Substitutions in a nanobody against a DUF3301 protein

The target is a DUF3301 domain-containing protein from Eubacteriales.

Target sequence: MEWLGLVALMLLLLHAAYPGRVRRLEAQVRRLQRAQQGEADMARLIQELVGRACELSVEDAYQLTGRPTLACTVLDADDEWVKVRYADRKGRTAVKLLRIEKIGEVTLPDAPAGGA

Starting nanobody, numbered sequentially along the chain: QVQLVESGGGLVQAGGSLRLSCAASGRTDSIKGMGWFRQAPGKEREFVAAISLSSGNTYYADSVKGRFTISRDNAKNTVYLQMNSLKPEDTAVYYCAAAIVADVRLTDENEYFYWGQGTQVTVSS

Modelled complex:
Amino acid sequence: MEWLGLVALMLLLLHAAYPGRVRRLEAQVRRLQRAQQGEADMARLIQELVGRACELSVEDAYQLTGRPTLACTVLDADDEWVKVRYADRKGRTAVKLLRIEKIGEVTLPDAPAGGA
Amino acid sequence: QVQLVESGGGLVQAGGSLRLSCAASGRTDSIKGMGWFRQAPGKEREFVAAISLSSGNTYYADSVKGRFTISRDNAKNTVYLQMNSLKPEDTAVYYCAAAIVADVRLTDENEYFYWGQGTQVTVSS
């Protein structure tokens, strides 16, 4: 009878510890999935801008253009990289590949008002 | 942020003239070129005229060359489109647009970042 109480207590302790470890792992998996999904969403949005002008928030915008954002035309993009055309500090056309993960914000071009 | 406001549209008889204006406000130091596009009902938007604010070079669609003149007010961020010898096929909504990237093909609408609301021009026969 008394060894059954010890076994029951040990089973209760195992059940209490096991769900906590599973919850931590599930939380870690969800965090990784959200990060991957966020990068894929940004890449998809940038791919929709191919052929269009936009402004990108990148760390070296001042060095490239003399302005706080990079005014550019998107030439091509995939899941990790965007190829852009921009004017350098001297007004010359230049092309650069940027890692999408390093882009903080994308300012979209206006949608032109249209008649029907 | 830049805002573009068109004015000067209206109804005119064939052979008449109109002058469209496009006033830019806000961060106007970012503007490197300005242009005019038009869209008739049921048609694709087409290039009309553009001016580079860095070089002063002007560009015109073949359909308007010799009839339309684009110009700018150097003291203000305003461009004008003088439209002479108007024809019924010039009937459209005219849009002003601003490019923020220098040394781009100003005849390509995808190079333009800011757009106005448009102003209707109607040429009656």

Every structure here, and every verdict on whether a change helps, harms or preserves binding, is computed rather than measured.

1. What does Y114R do in the nanobody's third binding loop, CDR3? The starting design has no reliable placement on the target, so Y114 has no contacts to assign. Prediction: The substitution is expected to be damaging. This candidate cannot be placed reliably either, so contacts offer no explanation. The starting design remains the baseline.

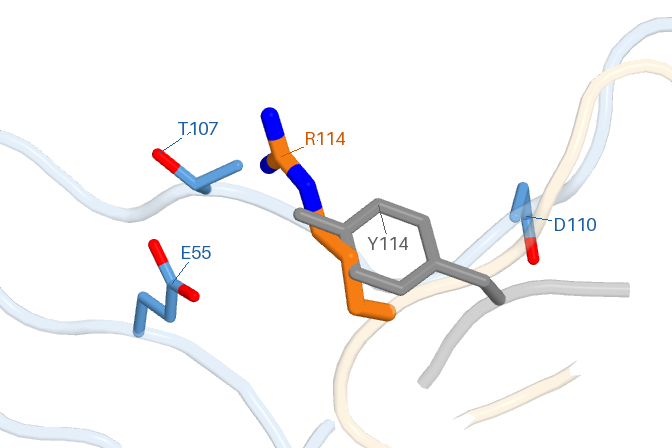
Binder substitution Y114R is shown near target E55, T107 and D110, with the old side chain gray, the new one orange and target residues blue. In every panel, a dashed line is a polar contact in that particular model; a bond that most other predictions lack is treated as absent in the text.

2. What happens when K32Y in the first loop, CDR1, joins A102S and F113M in CDR3? None of the old residues has a defined partner. Prediction: The combination is predicted to be advantageous and becomes the baseline. The nanobody now docks credibly. Its M113 rests against target A53, C54, E55, T107, L108 and P109, and makes a backbone-to-backbone hydrogen bond with target D110. Binder S102 hydrogen-bonds to the backbone of target G91, while binder Y32 grazes target R67 and A87. Flexible methionine may fit these strands better than a rigid ring, though no substitution can be credited alone.

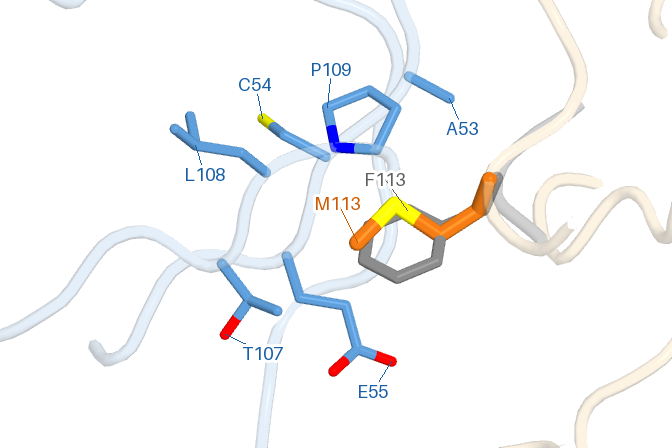
Binder F113M is shown with target A53, C54, E55 and T107 to P109.

3. How does the binder fare with Y112F and Y114R? Its Y112 only brushes target P109, and its Y114 lightly touches target E55 and D110. Prediction: This pair is predicted to be severely damaging, and the baseline stays. No dependable binding arrangement remains, a loss that the faint original contacts do not explain.

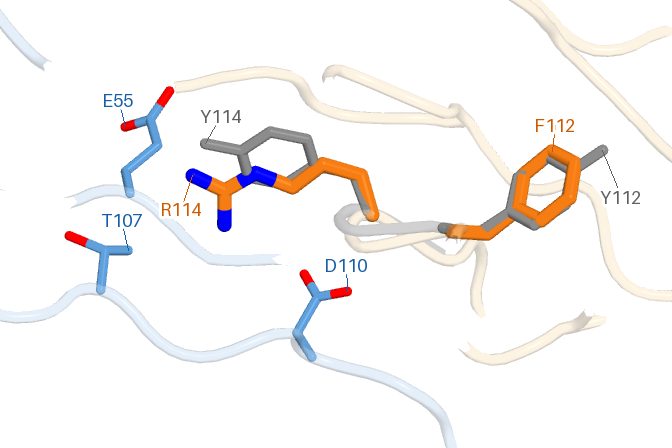
Binder Y112F and Y114R are overlaid on the baseline pose near target E55, T107 and D110.

4. What about D103E, N110S and Y114R together? Binder D103 hydrogen-bonds to target T93. Binder N110 lies against target R52 and pairs its backbone with that of target A53, while binder Y114 skims target E55 and D110. Prediction: A strongly damaging effect is expected, so the set is dropped. The candidate has no clear docking position. Lengthening the acid or shortening the asparagine might disturb their contacts, but the effects cannot be separated.

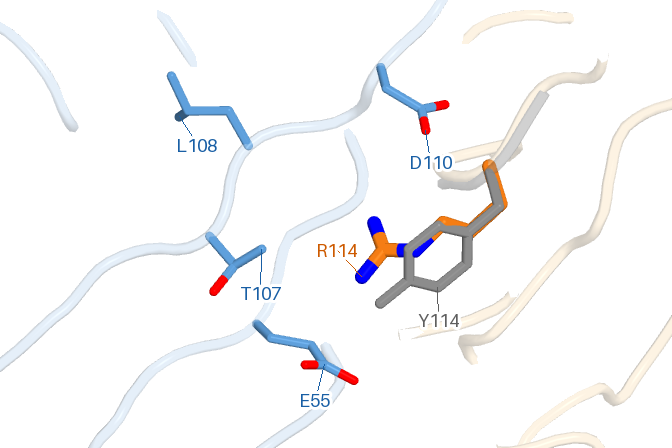
Binder Y114R is superimposed on the baseline pose beside target E55, T107, L108 and D110.

5. What comes of pairing I100L with Y112F in CDR3? Binder I100 sits against target E55 and A71, and binder Y112 just reaches target P109. Prediction: The pair is predicted to be advantageous, and both substitutions carry forward. L100 keeps the packing against target A71 but not E55, and F112 brushes target A53 and P109. In CDR1, S30 now meets target R67, and Y32 settles against target A87 and G91. Leucine's different branching may let the loops seat better, although the lost hydroxyl could also contribute.

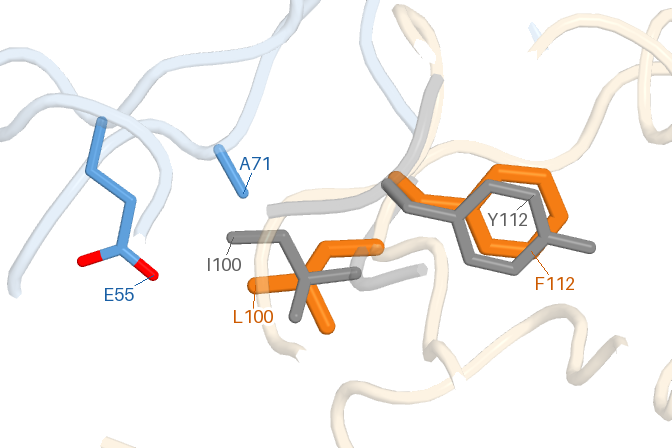
Binder I100L and Y112F appear with target E55 and A71.

6. How do the aromatic substitutions Y32W and D103Y play out? Binder Y32 hydrogen-bonds to target R67 and rests on target A87 and G91. In this baseline, binder D103 only grazes target R85 and T93. Prediction: Together they are predicted to be highly damaging, and neither is kept. W32 retains only target G91, and Y103 hardly reaches target T93. Binder R45 gains packing against target P112, but binder S102 loses its backbone hydrogen bond to target T93. The larger rings may crowd this edge of the interface.

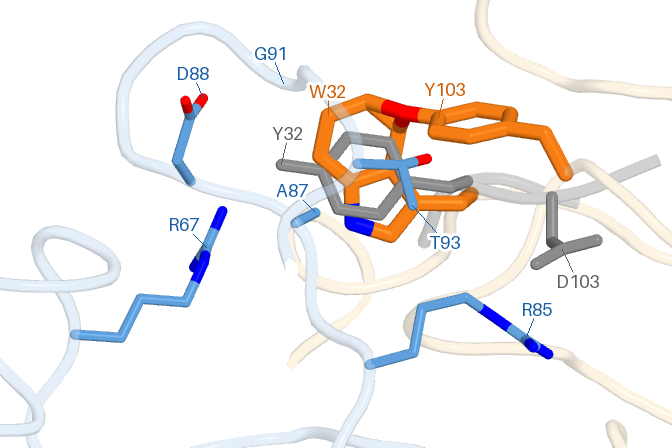
Binder Y32W and D103Y are shown among target R67, R85, A87, G91 and T93.

7. What follows from V101E with Y114H? Binder V101 nestles against target C72, R85 and Y86, and binder Y114 now hydrogen-bonds to target E55. Prediction: The candidate is modelled as severely damaging, leaving the baseline in place. It cannot be positioned with confidence. Burying a charged glutamate where valine packed is a plausible cause, even with target R85 nearby, but the histidine may share responsibility.

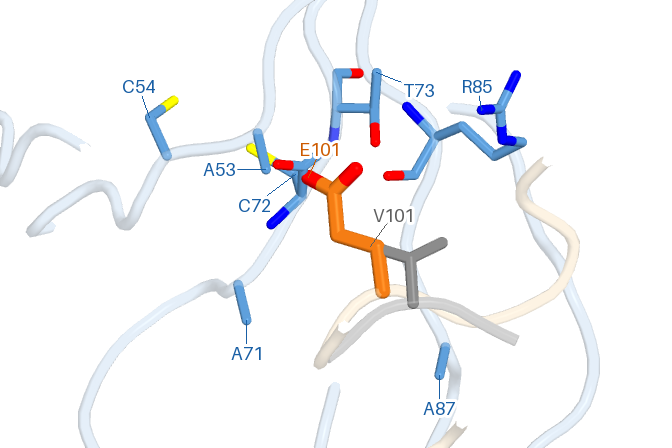
Binder V101E is laid onto the baseline pose near target A71, C72, T73, R85 and A87.

8. What does Y114R do by itself on the present baseline? The binder's tyrosine makes a hydrogen bond to target E55. Prediction: Here it is predicted to be strongly advantageous, giving a new baseline. R114 forms a salt bridge with target D110, although binder R27 loses its salt bridge to target E55 and binder E111 stops packing against target T73. A positive side chain probably suits this acidic patch, provided the loop is suitably seated. Context matters: this sequence differs from candidate 3 only by I100L, so leucine appears to be what lets F112 and R114 work together.

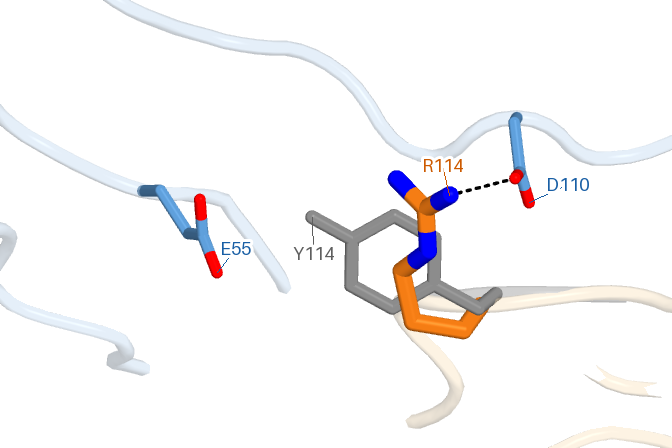
Binder Y114R is shown beside target E55 and D110.

9. What is the effect of R27L plus S102G? Binder R27, in CDR1, leans on target P68. Binder S102 uses its hydroxyl and backbone in a hydrogen-bond network with target G91 and T93. Prediction: These substitutions are expected to be damaging and are set aside. L27 finds no lasting partner, and G102 merely skims target R85 and T93. Removing the hydroxyl and loosening the loop is a likely cost, though R27L may add to it.

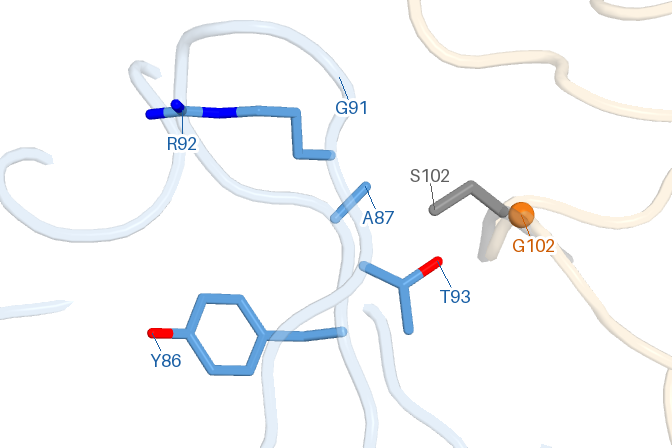
Binder S102G appears with target Y86, A87, G91, R92 and T93.

10. Where do D29L and the reversion F112Y lead? Binder D29, in CDR1, holds target R67 through a salt bridge and a backbone hydrogen bond. Binder F112 lightly contacts target A53 and P109. Prediction: The computed effect is strongly damaging, so the baseline holds. Neither L29 nor Y112 keeps a consistent contact with the target. Leucine cannot pair with arginine's charge, which may release CDR1, but the restored hydroxyl is not tested separately.

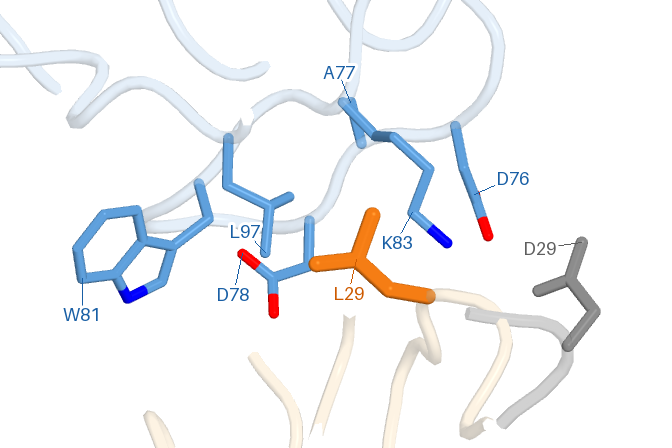
Binder D29L is shown with the baseline laid onto the candidate's pose, near target D76, D78, W81, K83 and L97.

11. How does S102Y fare alone? The binder's serine hydrogen-bonds to target T93 and to the backbone of target G91. Prediction: Tyrosine is predicted to be very damaging and is not adopted. Y102 lies against target G91 and R92 without those bonds. Its neighbors suffer too: binder L100 loses target A71, binder V101 loses target R85, and binder D103 loses its hydrogen bond to target T93. The ring probably pushes this stretch of CDR3 away from a surface that a small serine can approach closely.

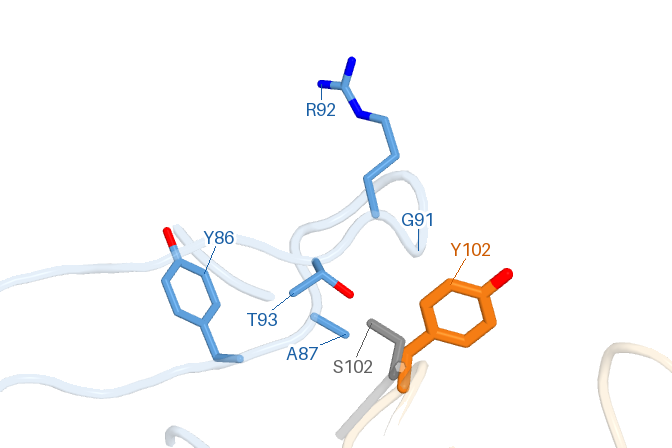
Binder S102Y is drawn with target Y86, A87 and G91 to T93.

12. What if S102I, D103Q and N110D arrive together? Binder S102 bonds to target G91 and T93, binder D103 to target T93, and binder N110 contacts target R52 and the A53 backbone. Prediction: The trio is expected to be severely damaging, and the baseline is unchanged. No trustworthy pose emerges. Isoleucine adds bulk and lacks a hydroxyl, which fits the apparent need for serine, but the two charge changes could also matter.

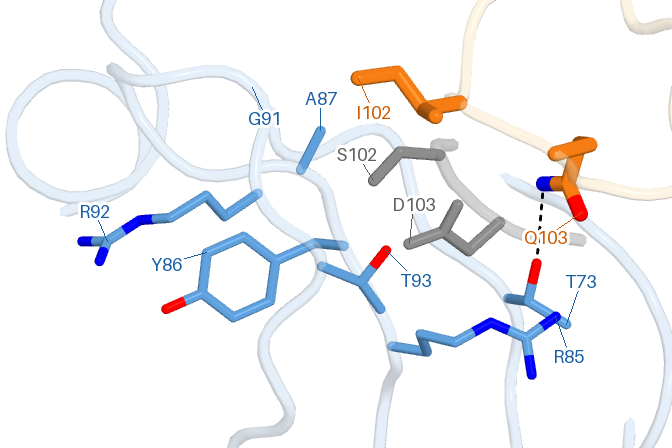
Binder S102I and D103Q are shown near target R85, Y86, G91, R92 and T93.

13. What results from R27H, N110H and R114K? Binder R27 touches target P68, binder N110 meets target R52 and A53, and binder R114 forms the salt bridge to target D110. Prediction: The set is predicted to be tolerated, with about the same binding, so the baseline stays. H27 rests against target R67. H110 preserves the backbone pairing with target A53 and the packing against target R52, to which it adds a hydrogen bond. K114 only grazes target E55 and D110. Gains may offset losses, or positive charge may suffice without a close salt bridge.

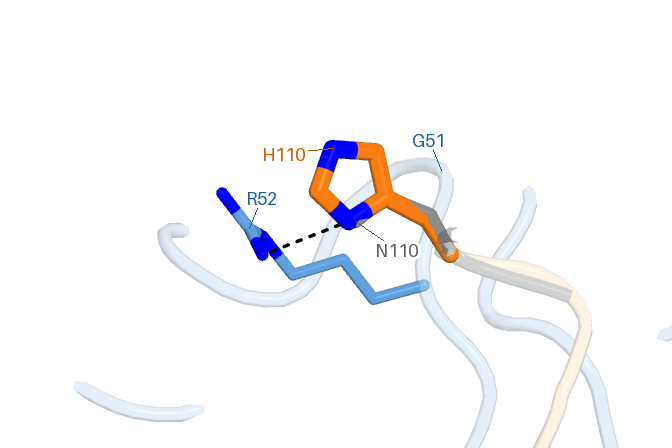
Binder N110H appears beside target G51 and R52.

14. What does M113H do to the interface? The binder's methionine spans target A53 to E55 and T107 to P109, with its backbone bonded to that of target D110. Prediction: Histidine is modelled as highly damaging, so methionine remains. H113 still contacts target A53 and C54, and hydrogen-bonds to the backbones of target C54 and C72. However, it loses target E55 and the T107 to D110 stretch, and binder R114 loses its salt bridge. New polar bonds apparently cannot replace the broad packing of a flexible, nonpolar side chain.

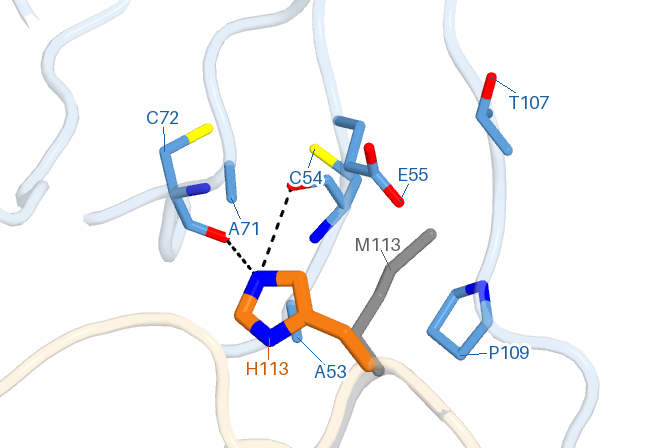
Binder M113H is shown among target A53, C54, E55, C72, T107 and P109.

15. How does the binder respond to S30A with R114K? Its S30 sits against target R67, and its R114 pairs with the charge of target D110. Prediction: Both together are predicted to be tolerated, leaving binding roughly level, and the baseline is retained. A30 still packs against target R67, suggesting that this hydroxyl is dispensable. K114 scarcely touches target D110, again hinting that charge matters more than the exact salt bridge.

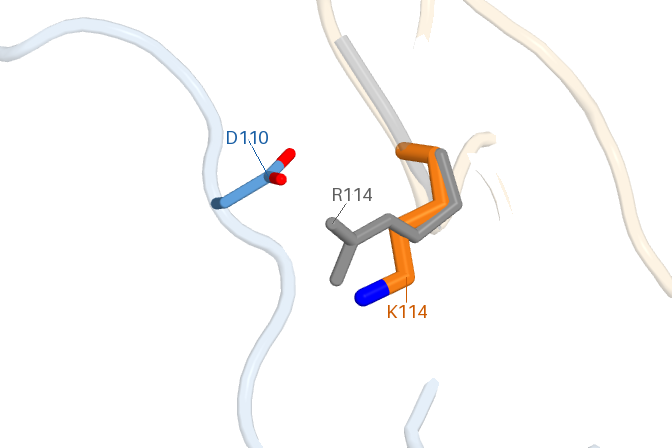
Binder R114K is drawn next to target D110.

16. What happens with V101I, M113S and R114D? Binder V101 contacts target C72, R85 and Y86, binder M113 lies across the target strands around C54 and T107, and binder R114 pairs with target D110. Prediction: This combination is predicted to be severely damaging and is not kept. The nanobody no longer docks convincingly. Serine probably gives up much of methionine's packing, aspartate may repel target D110, and isoleucine may crowd its site, but their separate effects are unknown.

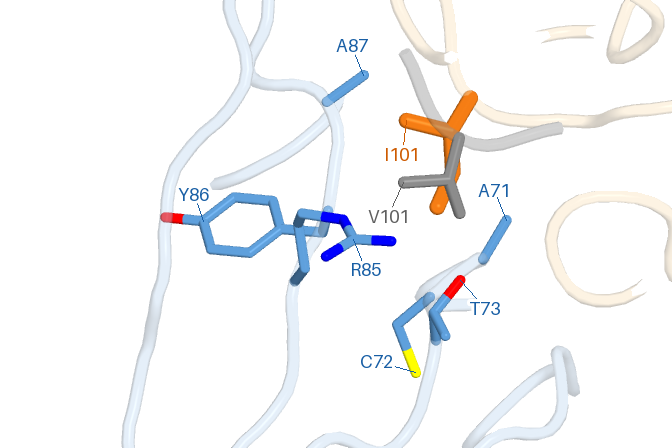
Binder V101I is shown with target A71 to T73 and R85 to A87.

The best design overall is candidate 8, carrying K32Y, I100L, A102S, Y112F, F113M and Y114R. It is predicted to bind far better than the starting nanobody, with moderate confidence in the modelled interface.

Final sequence: QVQLVESGGGLVQAGGSLRLSCAASGRTDSIYGMGWFRQAPGKEREFVAAISLSSGNTYYADSVKGRFTISRDNAKNTVYLQMNSLKPEDTAVYYCAAALVSDVRLTDENEFMRWGQGTQVTVSS

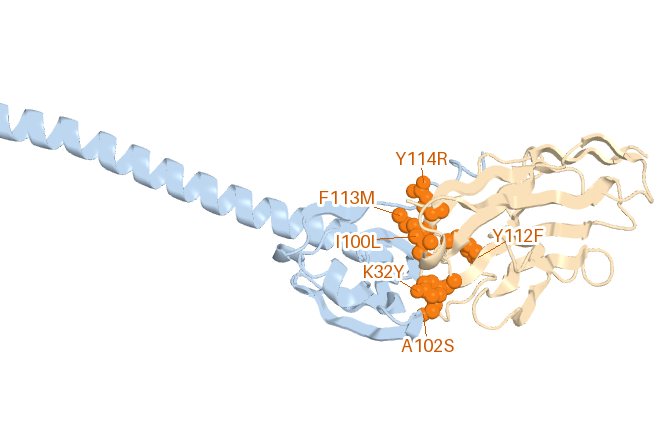
The whole final complex is shown with the target pale blue, the binder pale orange and the side chains that differ from the start as orange spheres.

For this target, the predictions favor a binder whose CDR3 lies closely along the target's strands. The clearest preferences are flexible, nonpolar methionine at binder position 113 and small, hydrogen-bonding serine at 102, facing target G91 and T93. Binder position 114 favors a positive charge near target D110, arginine or apparently lysine, though the benefit appears only with binder L100 and F112 in place.

Less direct evidence favors keeping the binder's compact, nonpolar V101, its acidic D29 opposite target R67, its Y32 against target A87 and G91, and its D103 beside target T93. Binder E111, paired with target R85, and framework residues R45, Y95 and W115 around target P112 also support the modelled interface, but are never varied. Binder positions 27, 30 and 110 seem to allow some latitude. The predictions argue against bulk at binder position 102 and histidine at 113 and, more tentatively, against larger rings at 32 and 103, losing the charge at 29, or placing an acid at 101 or 114.